Mutating a nanobody against a Chloroflexota cupin protein

The target is a cupin domain-containing protein from Chloroflexota: MQAFGDYTVVSHHEFPECSLRVLRLEPGQEVAPHYHAHCAQSYLALDGSVEVRVGEVRTVLAPGQAQRVPTGQVHGIRPVGGPATVLSVSVPPLRADDHFPIGAATGEVVSRE

The starting nanobody, numbered sequentially along its chain: QVQLVESGGGSVQAGGSLRLSCAASGSISDLLEVGWFRQAPGKEREGVAALVILGKYPYYANSVKGRFTVSLDNAKNTVYLQMNSLKPEDTALYYCAAIGKDDTGRSGPNYFHYWGQGTQVTVSA

Structure prediction before any mutation:
Amino acid sequence: MQAFGDYTVVSHHEFPECSLRVLRLEPGQEVAPHYHAHCAQSYLALDGSVEVRVGEVRTVLAPGQAQRVPTGQVHGIRPVGGPATVLSVSVPPLRADDHFPIGAATGEVVSRE
Amino acid sequence: QVQLVESGGGSVQAGGSLRLSCAASGSISDLLEVGWFRQAPGKEREGVAALVILGKYPYYANSVKGRFTVSLDNAKNTVYLQMNSLKPEDTALYYCAAIGKDDTGRSGPNYFHYWGQGTQVTVSA
């Protein structure tokens, strides 16, 4: 069980202002609940639909729709109704050490189901 | 660079309640997480609850879920652990600990760098 879930990073692009990631999620996969201390993120569905959780709020994104995740907010993503592809935009760029899973103190991965 | 001081420990009968406090010396907004850990004699220290500070997101060990609640008072720079329906197996020395935002070097997720001295909780049958 991975701390950040099971998904594919299709691509990662780094620019001075932001970073872009394209993520692929097959049914049963997820981006597990986590947070970032230094960046804010926006997720945009590219293909298929995803449910994005930000804190306690759940929003389903159809292709072309987006959801912002403020810095520090716990969030996760799962596909809905089939596989999905999402774009993640991080401002400023996502640092390699700016990923914090939920459950560090207790040693348990938190499920919001 | 952050000092943590626990208080609120004591002795109670099973079924009782206690509220522990974890006061921080610096700004609590400079912390990523504040966690509560406990250690009973002869056992390993275990995490029981934590709060992600910026997002105000609490999480719990299965053994305390539904009985313990973590909360934050920003004005007092204090995180609380409300412990209800206490059981004898909750008897332990309770510590608060924190992950710092800028002091951790950002190496690896999920480790706690600052620790308090502990406060004793004793639950009698």

All structures and changes in binding described here are computational predictions, not experimental observations.

The first candidate carries L54N in CDR2 and I99R, P109E and H113R in CDR3. L54 rests on the target's G72, while the other three make no lasting contact. It scores above the start and becomes the best design so far. N54 keeps the G72 contact and hydrogen-bonds to the target's T71 backbone, and R99 reaches the target's F100; E109 and R113 stay clear. An amide plausibly suits exposed backbone better than leucine does, though the four mutations share the credit.

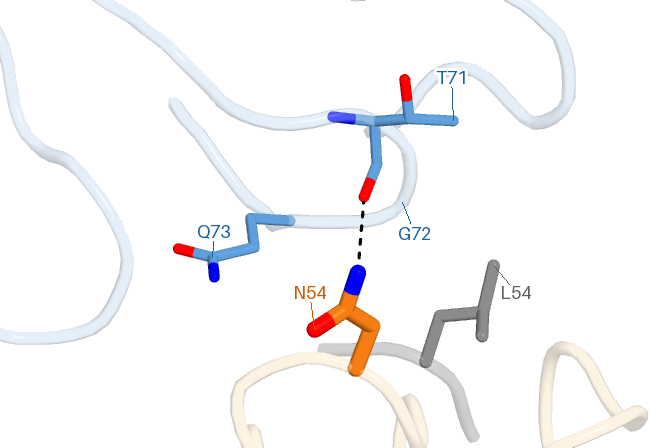
L54N near the target's T71, G72 and Q73, with the old side chain gray, the new one orange and target residues blue. In every panel, a dashed line is a polar contact in that particular model; the text follows the consensus of the predictions, so the two can differ.

Next come Y57N and Y59R in CDR2, with G105W and S107I in CDR3. Y57 lies against the target's G55, V74 and I102; Y59 covers target residues I102, G103, A105 and T106 and hydrogen-bonds to the A105 backbone. The binder's G105 grazes the target's F100, and S107 is free. The candidate scores far below the best design so far, with no reliable placement. Stripping both rings from a largely nonpolar surface is a likely cause.

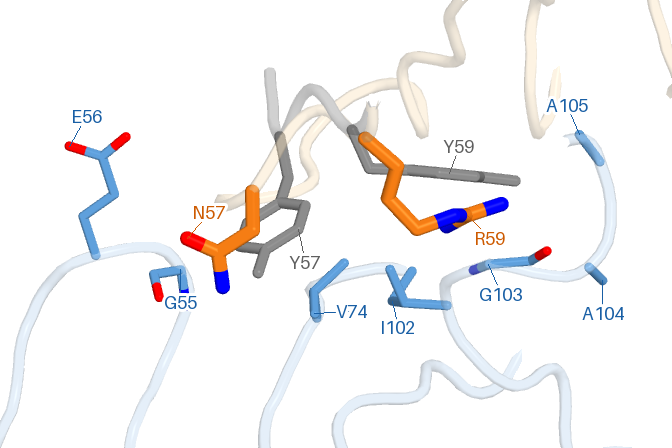
Y59R and Y57N overlaid on the earlier pose, near the target's V74 and I102 to A105.

L32V and E33I in CDR1 are combined with K101P and G108P in CDR3. L32 touches the target's Y35 and A37, E33 hydrogen-bonds to that Y35, and the K101 backbone bonds to the target's H38; G108 has no steady partner. The calculation strongly disfavors the set and settles on no pose. Isoleucine cannot replace the glutamate's bond, and the prolines may distort CDR3.

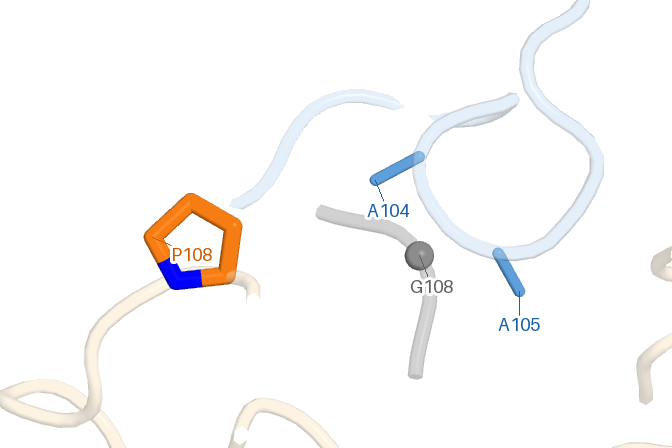
G108P overlaid on the earlier pose, beside the target's A104 and A105.

R106K and Y111G both alter CDR3, where R106 bonds to the target's backbone at D97 and H99 and leans on F100, and Y111 touches the target's A104. This candidate comes out ahead in the prediction, and both mutations are kept. Yet K106 only brushes A104 and G111 holds nothing. The binder's L32 regains a contact with F100, but the contacts do not really explain the gain.

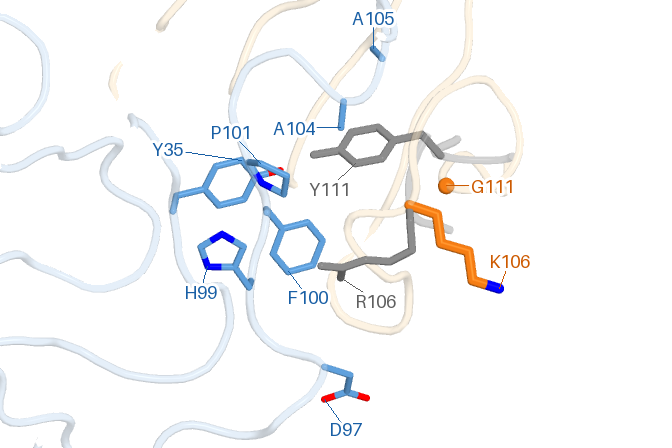
R106K and Y111G with the target's Y35, D97, H99, F100 and A104.

G55L and Y59M follow in CDR2. The binder's G55 scarcely meets the target's Q73, while Y59 lies along the target's I102 to T106 stretch. By the model, the candidate is much less likely to bind, and its position is uncertain. Methionine offers neither ring nor hydroxyl, and replacing glycine may also strain the loop.

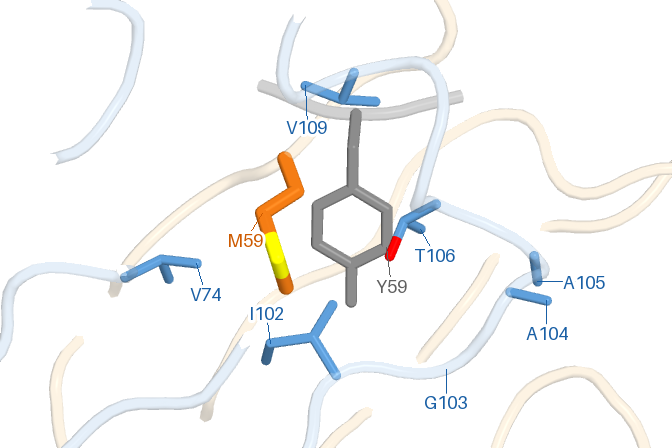
Y59M beside the target's V74 and I102 to T106.

Y59Q changes the same tyrosine, together with T104G at a CDR3 residue that skims the target's F100. The modelled interaction gets much weaker. Q59 still touches the target's I102 and bonds to the G103 backbone but lets go of A105 and T106. The binder's framework residues A61 and N62 also lose the target's T106 and E108. A new salt bridge from the binder's K65 to E108 apparently cannot make up for that.

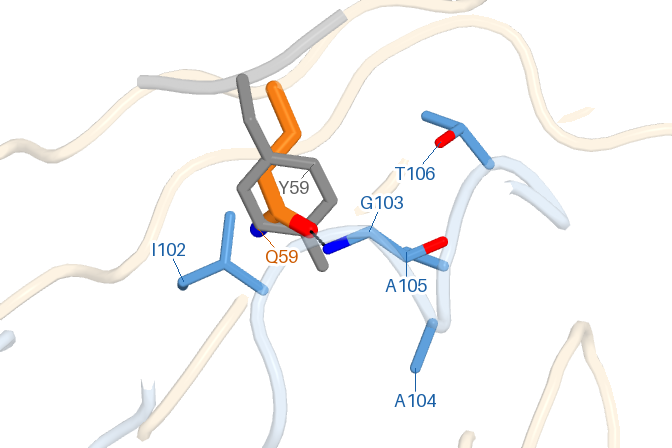
Y59Q against the target's I102 to T106.

The next candidate has N54T, Y57V, T104I and G108V. N54 now bonds to both T71 and Q73 of the target, Y57 covers the target's V74 and I102, T104 is marginal, and G108 makes a backbone bond with the target's A104. It falls far behind in the prediction, without a trustworthy pose. The shorter CDR2 side chains may fail to reach their partners, and valine may restrict the backbone at 108.

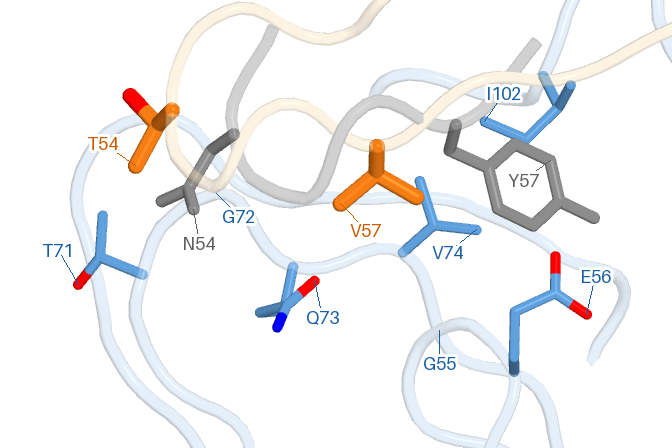
Y57V and N54T near the target's T71 to V74 and I102.

Y57R and Y59H replace the two tyrosines that share the target's I102. The pair scores far below the best design so far. R57 retains only the target's V74 and sits near a like charge, the binder's R53 or the target's, depending on the chain meant. H59 keeps the tyrosine's packing partners but bonds to T106 instead of the A105 backbone. Lost nonpolar coverage and charge repulsion could both contribute.

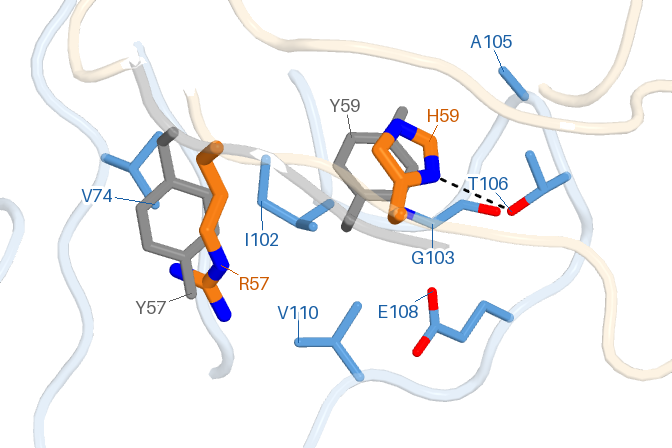
Y59H and Y57R with the target's V74, I102, A105 and T106.

L32V is now paired with G111Y. L32 contacts the target's Y35, A37 and F100, and G111 has no stable contact. The calculation favors this candidate, making it the best design so far. V32 keeps only Y35, but the restored Y111 hydrogen-bonds to Y35 and lies on the target's helical A104 and A105. The binder's K101 and D102 also gain contacts with the target's H38. The smaller valine may let CDR3 settle better, though neither mutation is tested alone.

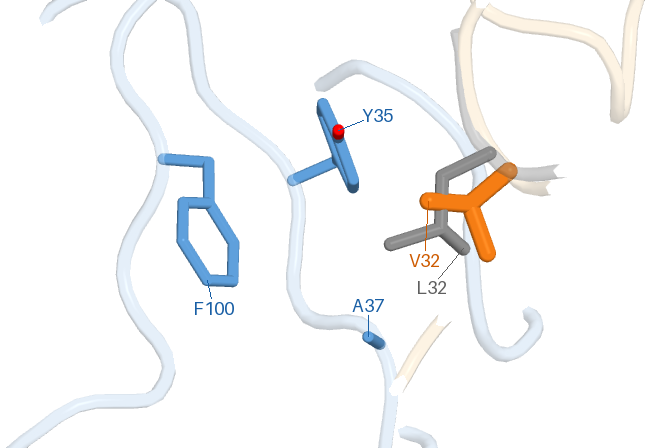
L32V near the target's Y35, A37 and F100.

E33R, Y57T, Y59F and S107T come next. E33 bonds to the target's Y35, the tyrosines cover the surface around the target's I102, and S107 just reaches the target's A104. The model finds binding far less likely and cannot place the nanobody with confidence. Phenylalanine keeps the ring without the hydroxyl, but the charge reversal at 33 or the lost ring at 57 could equally be responsible.

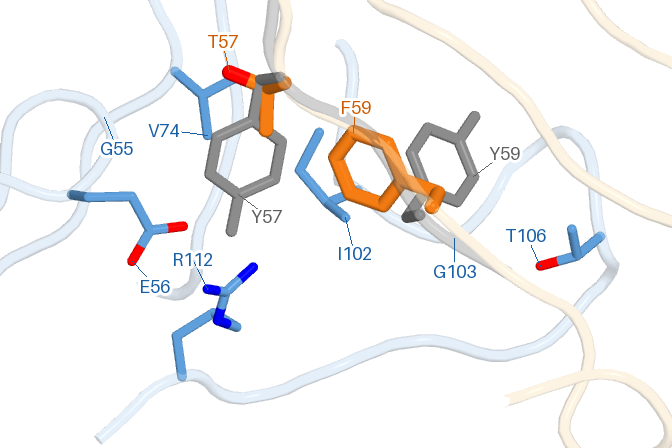
Y59F and Y57T overlaid on the earlier pose, near the target's V74, I102 and T106.

N54I and G108S change the asparagine bonded to the target's T71 and Q73 and a glycine now barely meeting the target's A104. The candidate comes out behind in the prediction. I54 still rests on the target's G72 and Q73 but makes no hydrogen bonds, S108 finds no partner, and the binder's K106 loses its bond to the target's D97. The missing polar contacts probably account for the drop.

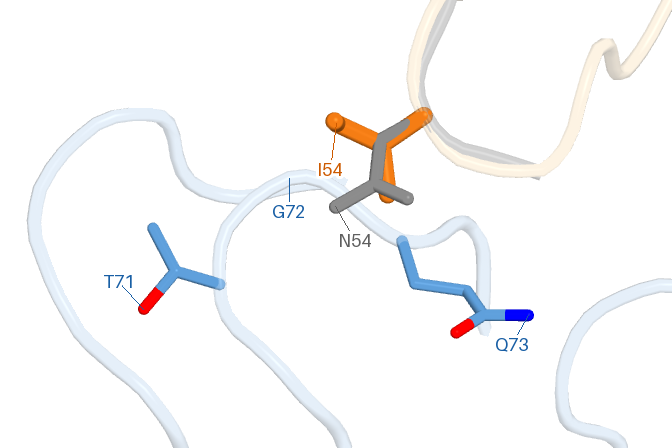
N54I beside the target's T71, G72 and Q73.

N54L arrives with D102G, K106R and E109L. Besides N54's bonds, this involves D102, bonded to the target's H38, and K106, which in the current design bonds to the target's D97 and H99 backbone and leans on F100; E109 is free. The modelled interaction weakens greatly. L54 merely lies against the target's T71 and G72, and the other three have no lasting contact. Losing hydrogen bonds in two loops at once is the likely cost.

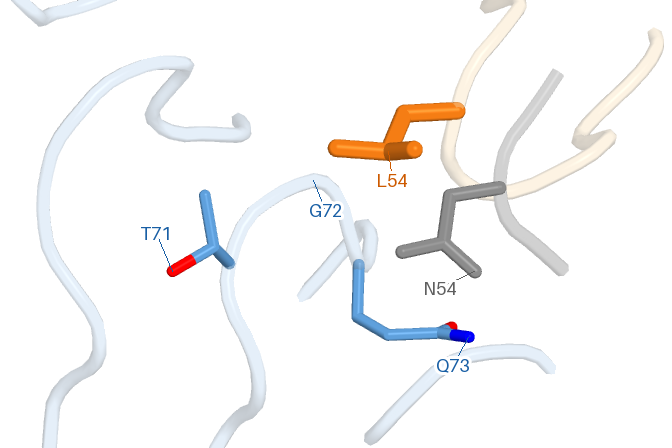
N54L with the target's T71, G72 and Q73.

E33N and T104S alter the partner of the target's Y35 and a threonine at the fringe of the target's D97. The calculation heavily disfavors them and yields no dependable pose. Asparagine is shorter than glutamate and uncharged, so it may not sustain the bond to Y35.

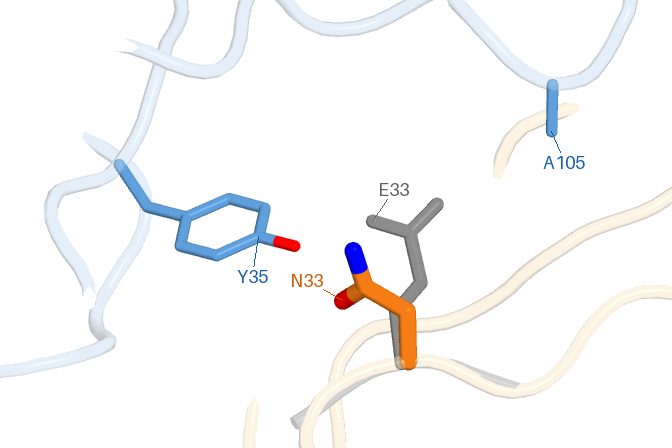
E33N overlaid on the earlier pose, near the target's Y35 and A105.

N54S and Y59S shrink the residues facing the target's T71 to Q73 loop and its I102 to T106 stretch. This candidate lands far behind in the prediction. S54 keeps a bond to Q73 but loses T71. S59 bonds to T106 and touches the target's E108, leaving I102, G103 and A105. Although the binder's Y60 and K65 pick up E108, these polar contacts seem a poor substitute for a broad ring.

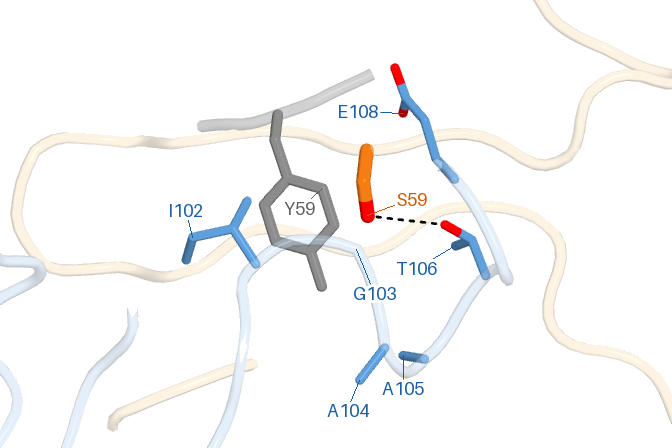
Y59S near the target's I102 to T106 and E108.

V52Y in CDR2 joins D103N, K106R and Y111W. V52 sits against the target's Y35 and V74, D103 grazes its F100, K106 holds its D97 and H99 backbone, and Y111 bonds to Y35. The candidate scores far lower, and no convincing complex emerges. Two larger side chains may crowd Y35, and tryptophan lacks the tyrosine hydroxyl.

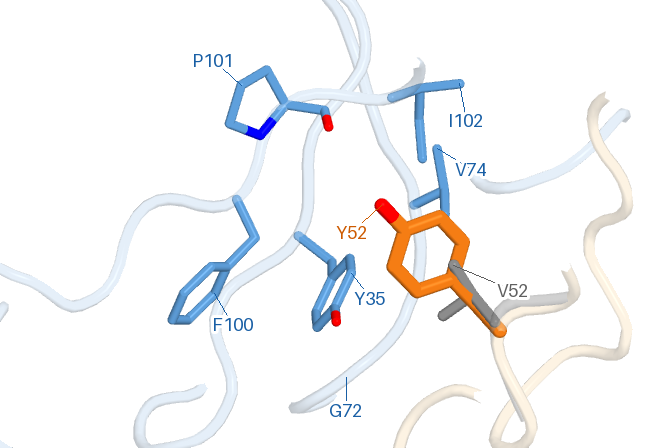
V52Y overlaid on the earlier pose, near the target's Y35, V74 and F100.

V32I, T104V, K106G and Y111E change both V32 and Y111, which meet the target's Y35, along with the peripheral T104 and the lysine lying on the target's F100. Binding is much less likely, by the model. I32 adds an F100 contact and V104 stays marginal, but G106 keeps only a backbone bond to the target's H99, E111 disengages, and the binder's D102 loses the target's H38. CDR3 seems to give up too much of its hold.

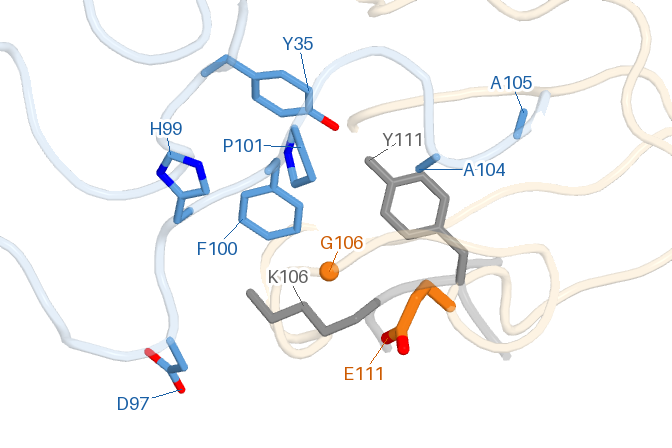
K106G and Y111E with the target's Y35, D97, H99, F100 and A105.

V32T and S107D put more polar groups at the valine touching the target's Y35 and the serine brushing its A104. The modelled interaction becomes far weaker, with no well-defined pose. A hydroxyl may suit the contact with Y35 poorly, or aspartate may be unwelcome beside a nonpolar alanine.

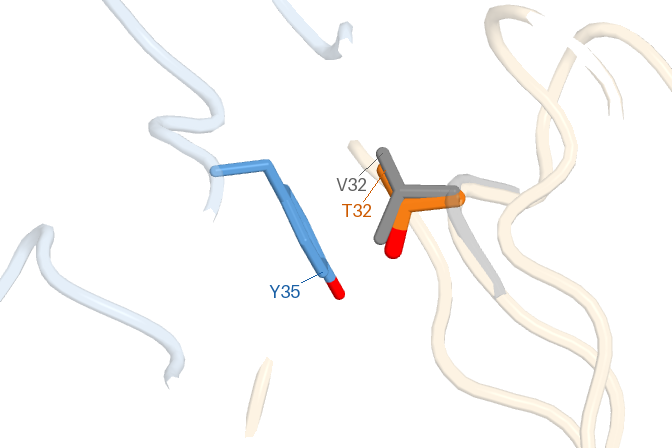
V32T overlaid on the earlier pose, beside the target's Y35.

L31F changes a CDR1 residue with no steady contact, while N54L again replaces the partner of the target's T71 and Q73. The candidate scores well below the best design so far, by a large margin. F31 stays off the target, and L54 touches G72 and Q73 without bonding. This again points to the amide, although F31 could affect its own loop.

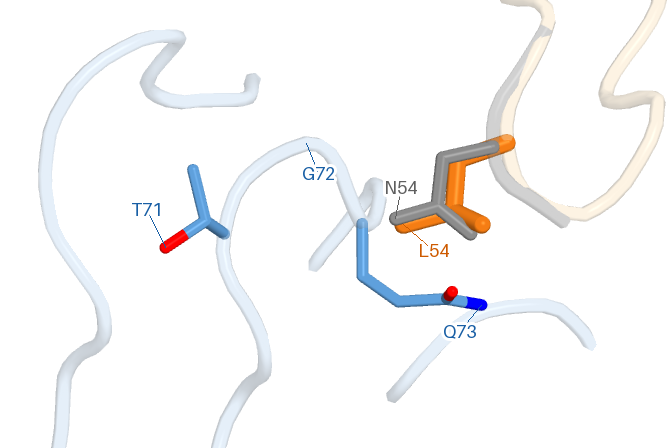
N54L against the target's T71, G72 and Q73.

V52Y and K106R are tried as a pair, replacing the valine against the target's Y35 and V74 and the lysine bonded to the target's backbone. The calculation strongly disfavors them, leaving the pose unresolved. Since earlier designs dock with arginine at 106, crowding by the tyrosine is the likelier cause.

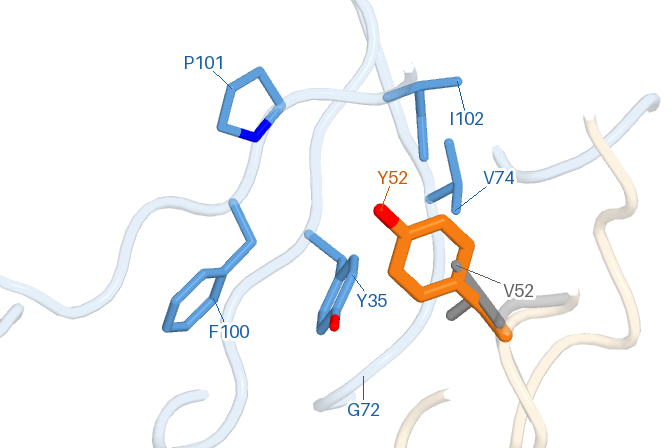
V52Y overlaid on the earlier pose, among the target's Y35, G72, V74 and I102.

The best design overall is the one produced by L32V and G111Y. It differs from the start by L32V, L54N, I99R, R106K, P109E and H113R, and scores far above it, with a confidently predicted interface: QVQLVESGGGSVQAGGSLRLSCAASGSISDLVEVGWFRQAPGKEREGVAALVINGKYPYYANSVKGRFTVSLDNAKNTVYLQMNSLKPEDTALYYCAARGKDDTGKSGENYFRYWGQGTQVTVSA

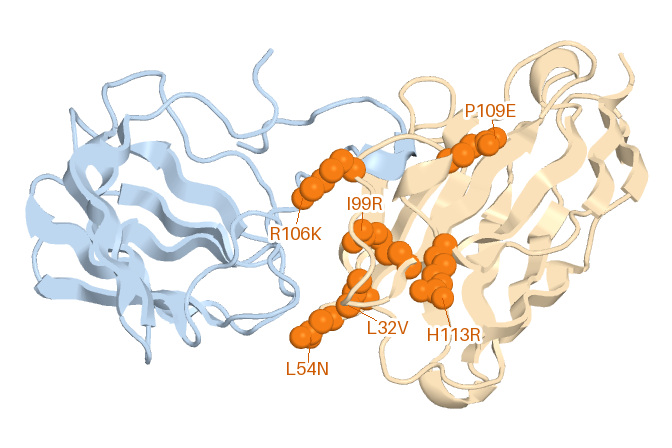
The final complex, with the target pale blue, the binder pale orange and side chains that differ from the start as orange spheres.

The predictions favor tyrosines at binder positions 57 and 59 to cover the target's V74 and I102 to T106, and an asparagine at 54 to bond with its T71 and Q73. Around the target's Y35, they favor compact nonpolar residues at 32 and 52, glutamate at 33 and, alongside V32, tyrosine at 111. In CDR3, K101 and D102 hold the target's H38, R99 and K106 meet its F100, and K106 also bonds to the nearby backbone. The framework's A61 and N62 add contacts with the target's T106 and E108. Since mutations always come in groups, each preference is an inference, but the model argues against replacing either CDR2 tyrosine or E33, adding bulk at 52, or trading the hydrogen bonds at 54 for purely hydrophobic contact.